Scientist: The target is an Hpt domain-containing protein from Blautia.

Target sequence: MNLAECYGEMGADYQGTMQRLCSEKLIERIVLKFLEDPSFGQLQEGLEMHNHQQAFQAAHTLKGISQNLGFTKLGEASAELTDSLRKALDSTAYVQFEQVKSEYTTAIRTIEKYREGK

Starting binder: QDEEDEAESLKAFLKFIDRNFPDEDNEALIEVFEDFRENADNWTEAEFREALKKLRDAFDAEDQ

The predicted pose of the binder on its target:
Amino acid sequence: MNLAECYGEMGADYQGTMQRLCSEKLIERIVLKFLEDPSFGQLQEGLEMHNHQQAFQAAHTLKGISQNLGFTKLGEASAELTDSLRKALDSTAYVQFEQVKSEYTTAIRTIEKYREGK
Amino acid sequence: QDEEDEAESLKAFLKFIDRNFPDEDNEALIEVFEDFRENADNWTEAEFREALKKLRDAFDAEDQ
Repeated sequence: MNLAECYGEMGADYQGTMQRLCSEKLIERIVLKFLEDPSFGQLQEGLEMHNHQQAFQAAHTLKGISQNLGFTKLGEASAELTDSLRKALDSTAYVQFEQVKSEYTTAIRTIEKYREGK
Repeated sequence: QDEEDEAESLKAFLKFIDRNFPDEDNEALIEVFEDFRENADNWTEAEFREALKKLRDAFDAEDQ
């Protein structure tokens, strides 16, 4: 599976990401490093600990990374959660987190499949 | 406000790259992230995009 196919399987925006980063080699390096990014773990931990500031910062970071990597679905879910957390830490955020977790899990699984087939 | 959200998004992305690509042998990359760490709190969206461009050029030069 090549990088464009990886993006296609995720429903991600490869063309937009290529326009932003202008290098498939750079995109690949960053995408593989996404597997090591602690933002999702920090978000989950923040919500579990009822730490509003940690949850907001982690969601905001995950949104920024996802949007710039063209991870459209994860980026949209993260943006929605970020907007809610900017206002308050309440039941809406915990509900929205489930979509973030679902999209994050899909992204990680797909990237791991890409890495395995290199 | 959408422009401010875009600037915040780019800032988060550059922090992610800085954290994950500490390449002390690439002077161009080092310079990009030194400027970022010192000045990014005052950057506009255009300045963040320029930093991304410099970052791309630094990676491209390293791969040659």

Colleague: All structures and effects on binding here are computed predictions, not measurements.

Scientist: Is E8D in the binder's first helix an upgrade?

Colleague: No, it's predicted to be a sideways move, so the parent sequence stays. The shorter acid still touches target H60 but loses its hydrogen bond there, while binder R56 gains one to the backbone of target R20.

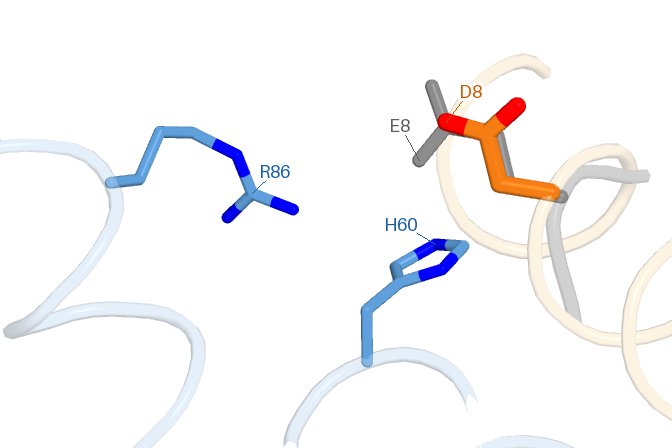
E8D near target H60 and R86, with the old side chain gray, the new one orange and target residues blue. Only one of the repeated predictions is pictured each time, with dashes for its possible hydrogen bonds; some don't hold up in repeat predictions, and the text doesn't count them.

Scientist: I'm thinking about L10F with F13H, both in helix 1. Worth it?

Colleague: Probably not; binding is predicted to fall sharply. L10 only grazes target N68, but F13 nestles among target L21, I30, N68 and L69. Polar histidine may suit that largely greasy patch poorly, though the variant has no reliable docked structure and either replacement could be responsible.

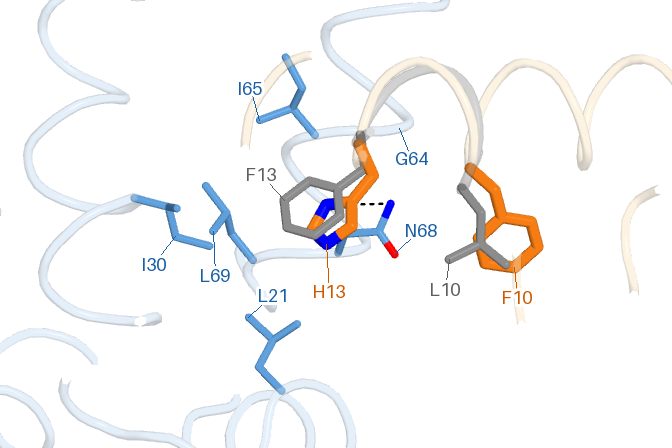
L10F and F13H with target L21, I30, N68 and L69.

Scientist: How would you classify F13Y, R19H and N20Y together?

Colleague: Detrimental to predicted affinity. This adds a hydroxyl at that same patch, removes the arginine that pairs with target D37, and puts a bulky ring where N20 meets target K33. Any of these could hurt, and the binder's placement becomes too uncertain to say which.

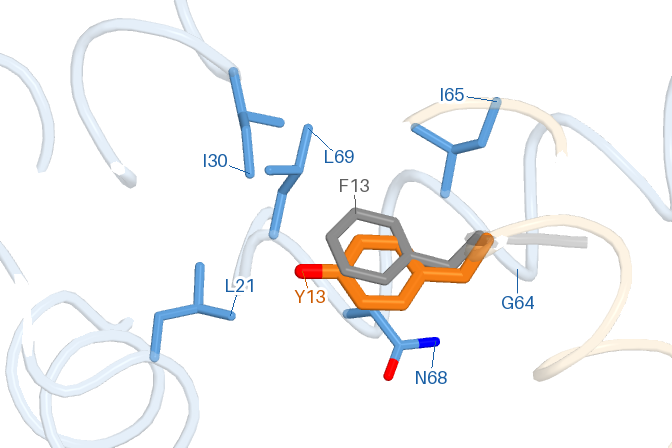
F13Y with target L21, I30, N68 and L69.

Scientist: Is the F16I variant an upgrade or a downgrade?

Colleague: A predicted downgrade. In helix 1, F16 lies against target I30, K33, F34, D37 and I65. The new contacts are uncertain, but a smaller, branched isoleucine probably cannot cover the same surface as the flat ring.

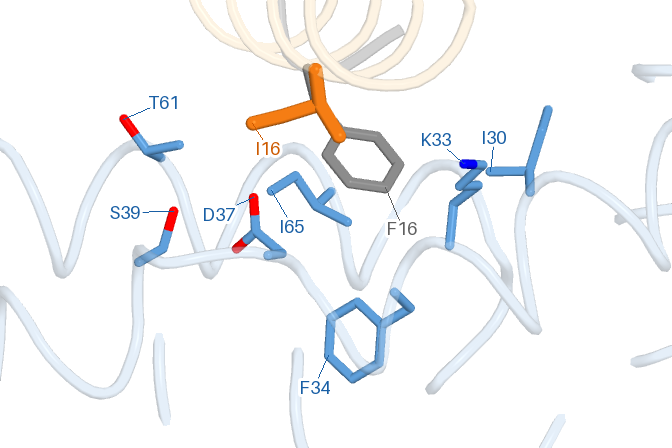
F16I with target I30, K33, F34, D37 and I65.

Scientist: If I introduce E8N, S9Y and R56F, does binding go down?

Colleague: Yes, it's predicted to drop steeply, with no dependable binding arrangement. In the parent sequence, S9 hydrogen-bonds to target Q67 and N68, E8 bonds to target H60, and R56 in helix 3 rests on target L21 and C22. Tyrosine might crowd the serine's site, but the effects can't be separated.

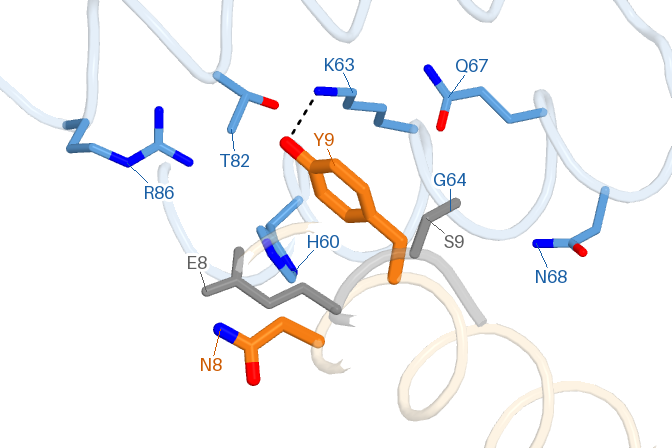
E8N and S9Y with target H60, K63, Q67 and N68.

Scientist: Is F13L alone an upgrade?

Colleague: No, the prediction is a downgrade, and the docking is again uncertain. Leucine is still hydrophobic, so I infer that the patch around target I30 and L69 needs phenylalanine's size and shape too.

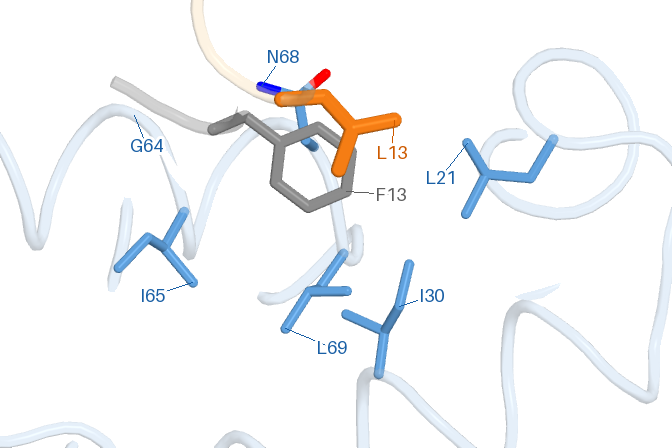
F13L with target L21, I30, N68 and L69.

Scientist: What about F21W in helix 1, with L52M and F59H in helix 3?

Colleague: No change in binding is expected. F21 contacts target R29, I30 and K33, whereas tryptophan shifts to target L26. H59 keeps target L26 but loses R29, and position 52 still only brushes target L21. The parent sequence stays.

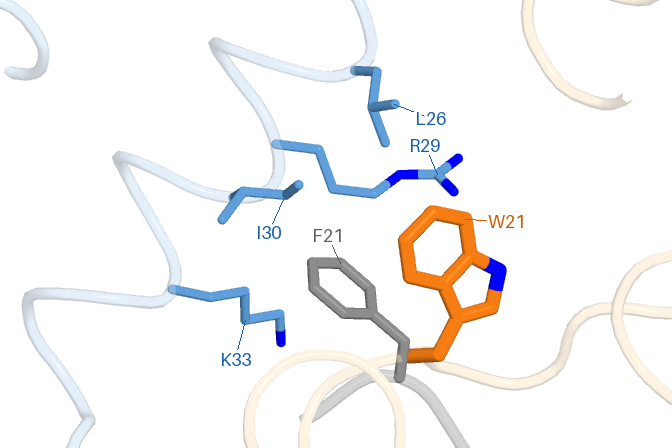
F21W with target L26, R29, I30 and K33.

Scientist: Is E8Y enhancing, neutral or detrimental?

Colleague: Neutral, by prediction. Tyrosine stays against target H60 and hydrogen-bonds to target T61 instead. With aspartate also tolerated, this position seems permissive. Neither is kept.

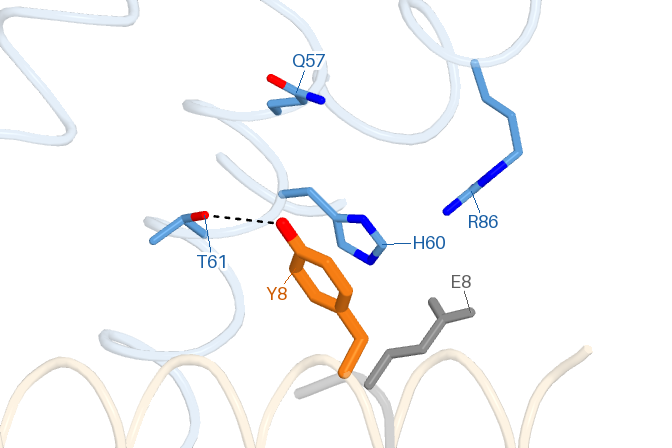
E8Y with target H60, T61 and R86.

Scientist: And D60I in helix 3, upgrade or downgrade?

Colleague: A predicted upgrade, and it enters the parent sequence. The aspartate has no lasting target contact, while isoleucine settles against target C22 and S23, plausibly burying nonpolar surface beside that loop. Binder R56 also gains a hydrogen bond to the backbone of target R20, and binder R19 loses touch with target P38.

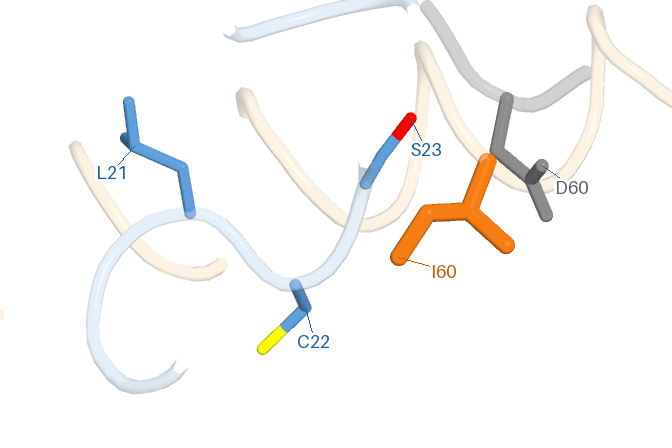
D60I with target L21, C22 and S23.

Scientist: If I add I17L, F59L and D63L, does binding go down?

Colleague: No, it's predicted to go up, and all three carry forward. L17 keeps target I30, and L59 keeps target L26 while releasing R29. In helix 3, D63 trades a salt bridge with target K25 for leucine's contacts with target K25, L26 and R29. Binder R56 and I60 now reach L26 too, though F13 loses target L21. A fuller hydrophobic cluster around L26 may explain the gain, but no single replacement can claim it.

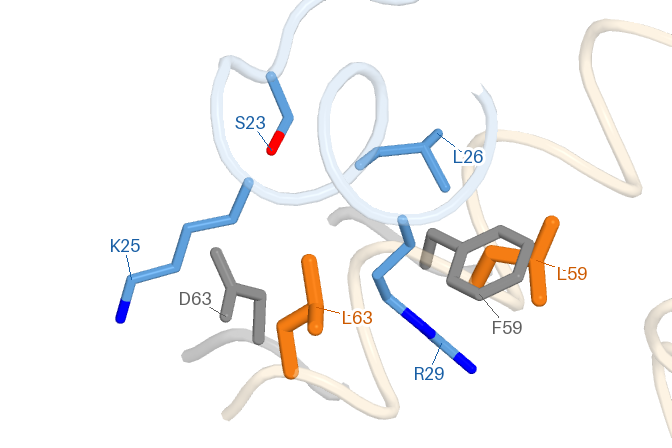
F59L and D63L with target S23, K25, L26 and R29.

Scientist: Are F13N and L59D worth making together?

Colleague: Probably not; a large loss of binding is predicted, with no trustworthy complex. F13 covers target I30, N68 and L69, and L59 covers target L26. Small polar side chains would likely be costly to bury against those surfaces, though their shares of the loss are unknown.

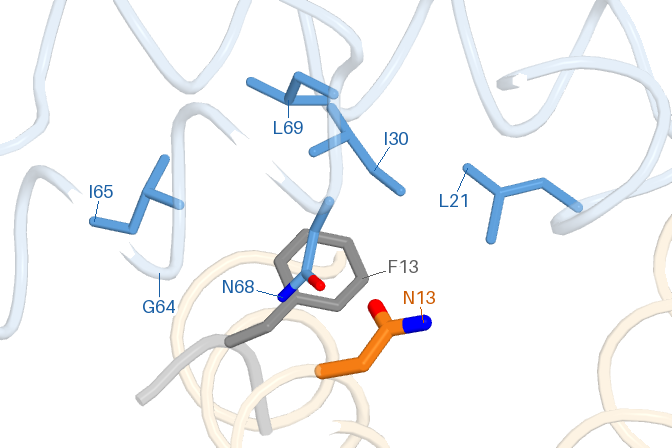
F13N with target L21, I30, N68 and L69.

Scientist: How would you classify F21W on its own?

Colleague: Detrimental in this prediction. Tryptophan keeps target R29 and I30 but exchanges K33 for L26. Binder E62 loses a salt bridge with target R29, while binder R19 gains a hydrogen bond to target S39. The earlier neutral variant had different neighbors, including H59, so room for the larger ring may depend on its surroundings.

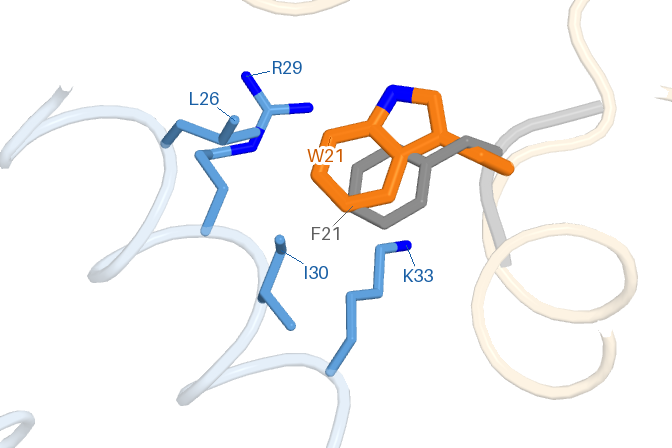
F21W with target L26, R29, I30 and K33.

Scientist: Is P22G with L55V an upgrade or a downgrade?

Colleague: An upgrade in predicted binding, and both join the parent sequence. Neither loop position 22 nor position 55 in helix 3 holds a target contact, before or after. Binder E24 gains a salt bridge with target R29, which binder L63 stops touching. Glycine might let the loop adjust, but direct contacts don't explain this result.

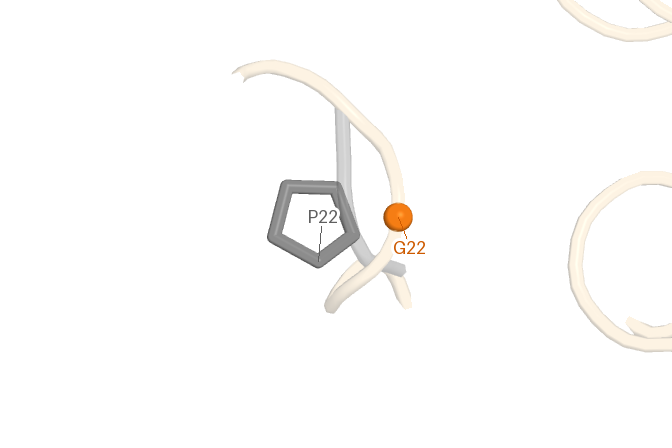
P22G, with no target residue close enough to be drawn.

Scientist: If I introduce E24D, I60V and L63V, does binding go down?

Colleague: Yes, it's expected to drop. Each replacement shortens a side chain. D24 loses the salt bridge to target R29, V60 loses target C22, and V63 touches target R29 instead of L26. Reach seems to matter here, although the blame can't be divided.

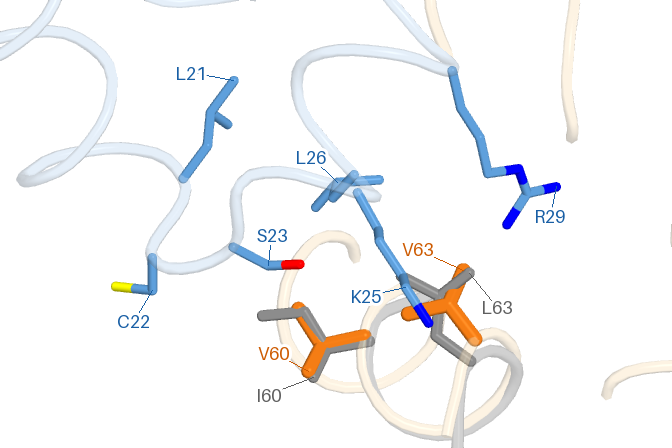
I60V and L63V with target C22, S23, K25, L26 and R29.

Scientist: Is the combination of A12D, D25P and E34K an upgrade?

Colleague: No, a predicted sideways move, and it isn't kept. In helix 1, A12 only skims target H60, T61, G64 and I65. Aspartate hydrogen-bonds to H60 and leans on T61, but binder E8 loses a salt bridge with target R86. Loop position 25 and position 34 in helix 2 make no steady target contact either way.

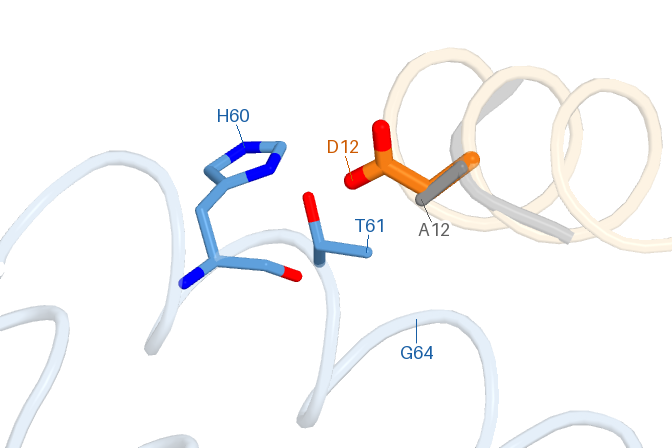
A12D with target H60, T61 and G64.

Scientist: Is A12D worth making by itself?

Colleague: Not for binding; no change is expected. The same contacts with target H60 and T61 appear, and binder E8 again loses target R86. One polar interaction may simply offset the other.

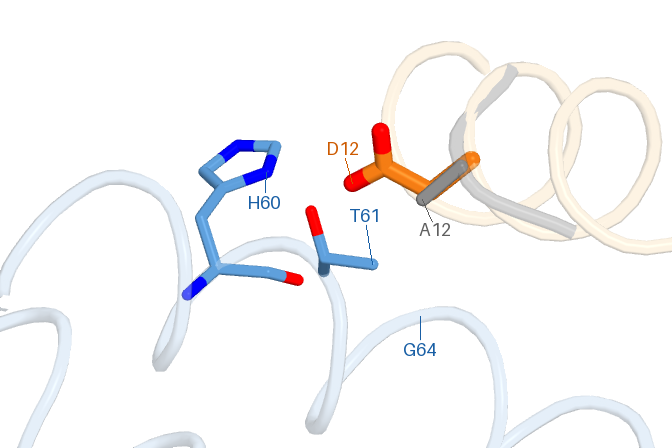
A12D with target H60, T61 and G64.

Scientist: How would you classify S9N together with A12D?

Colleague: Predicted neutral, so the parent sequence stands. Like serine, N9 hydrogen-bonds to target Q67. It also makes a backbone hydrogen bond with target N68 and touches G64, while D12 again engages target H60 and T61. Asparagine appears to preserve serine's polar role.

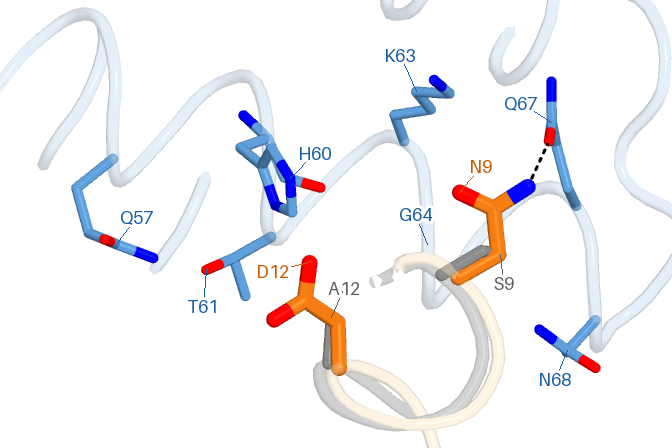
S9N and A12D with target H60, T61, G64, Q67 and N68.

Scientist: Which design is best overall?

Colleague: The one carrying I17L, P22G, L55V, F59L, D60I and D63L. It is predicted to bind far better than the start, with a confidently modelled interface.

Final binder: QDEEDEAESLKAFLKFLDRNFGDEDNEALIEVFEDFRENADNWTEAEFREALKKVRDALIAELQ

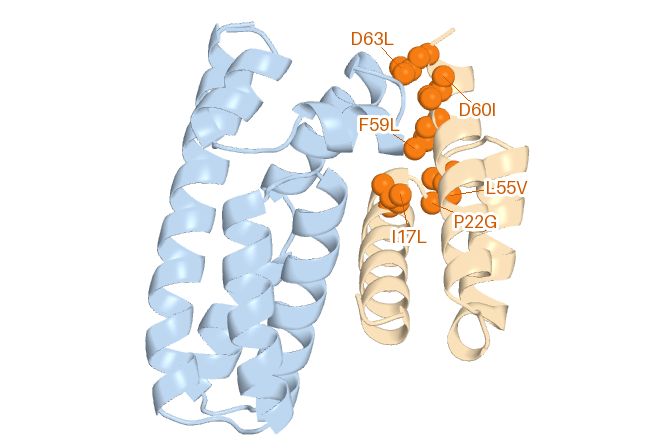
The final complex, with the target pale blue, the binder pale orange and side chains that differ from the start as orange spheres.

Scientist: So what does this target want from a binder?

Colleague: The predictions favor phenylalanine at binder positions 13 and 16, covering the surface around target I30, I65 and L69, with L17 and F21 alongside. In helix 3, they favor aliphatic side chains at 59, 60 and 63, gathered with R56 around target C22, S23 and L26.

Polar contacts border this core: binder S9 with target Q67 and N68, binder R19 with target D37, and binder E24 and E62 with target R29. Serine or asparagine seems acceptable at 9, while the replacements at 8 and 12 bring no predicted gain.

The predictions argue against shrinking F13 or F16, or putting tryptophan at 21 in the final setting. On evidence from combined replacements only, they also disfavor polar residues at 13, aspartate at 59, and shortening 24, 60 and 63 together.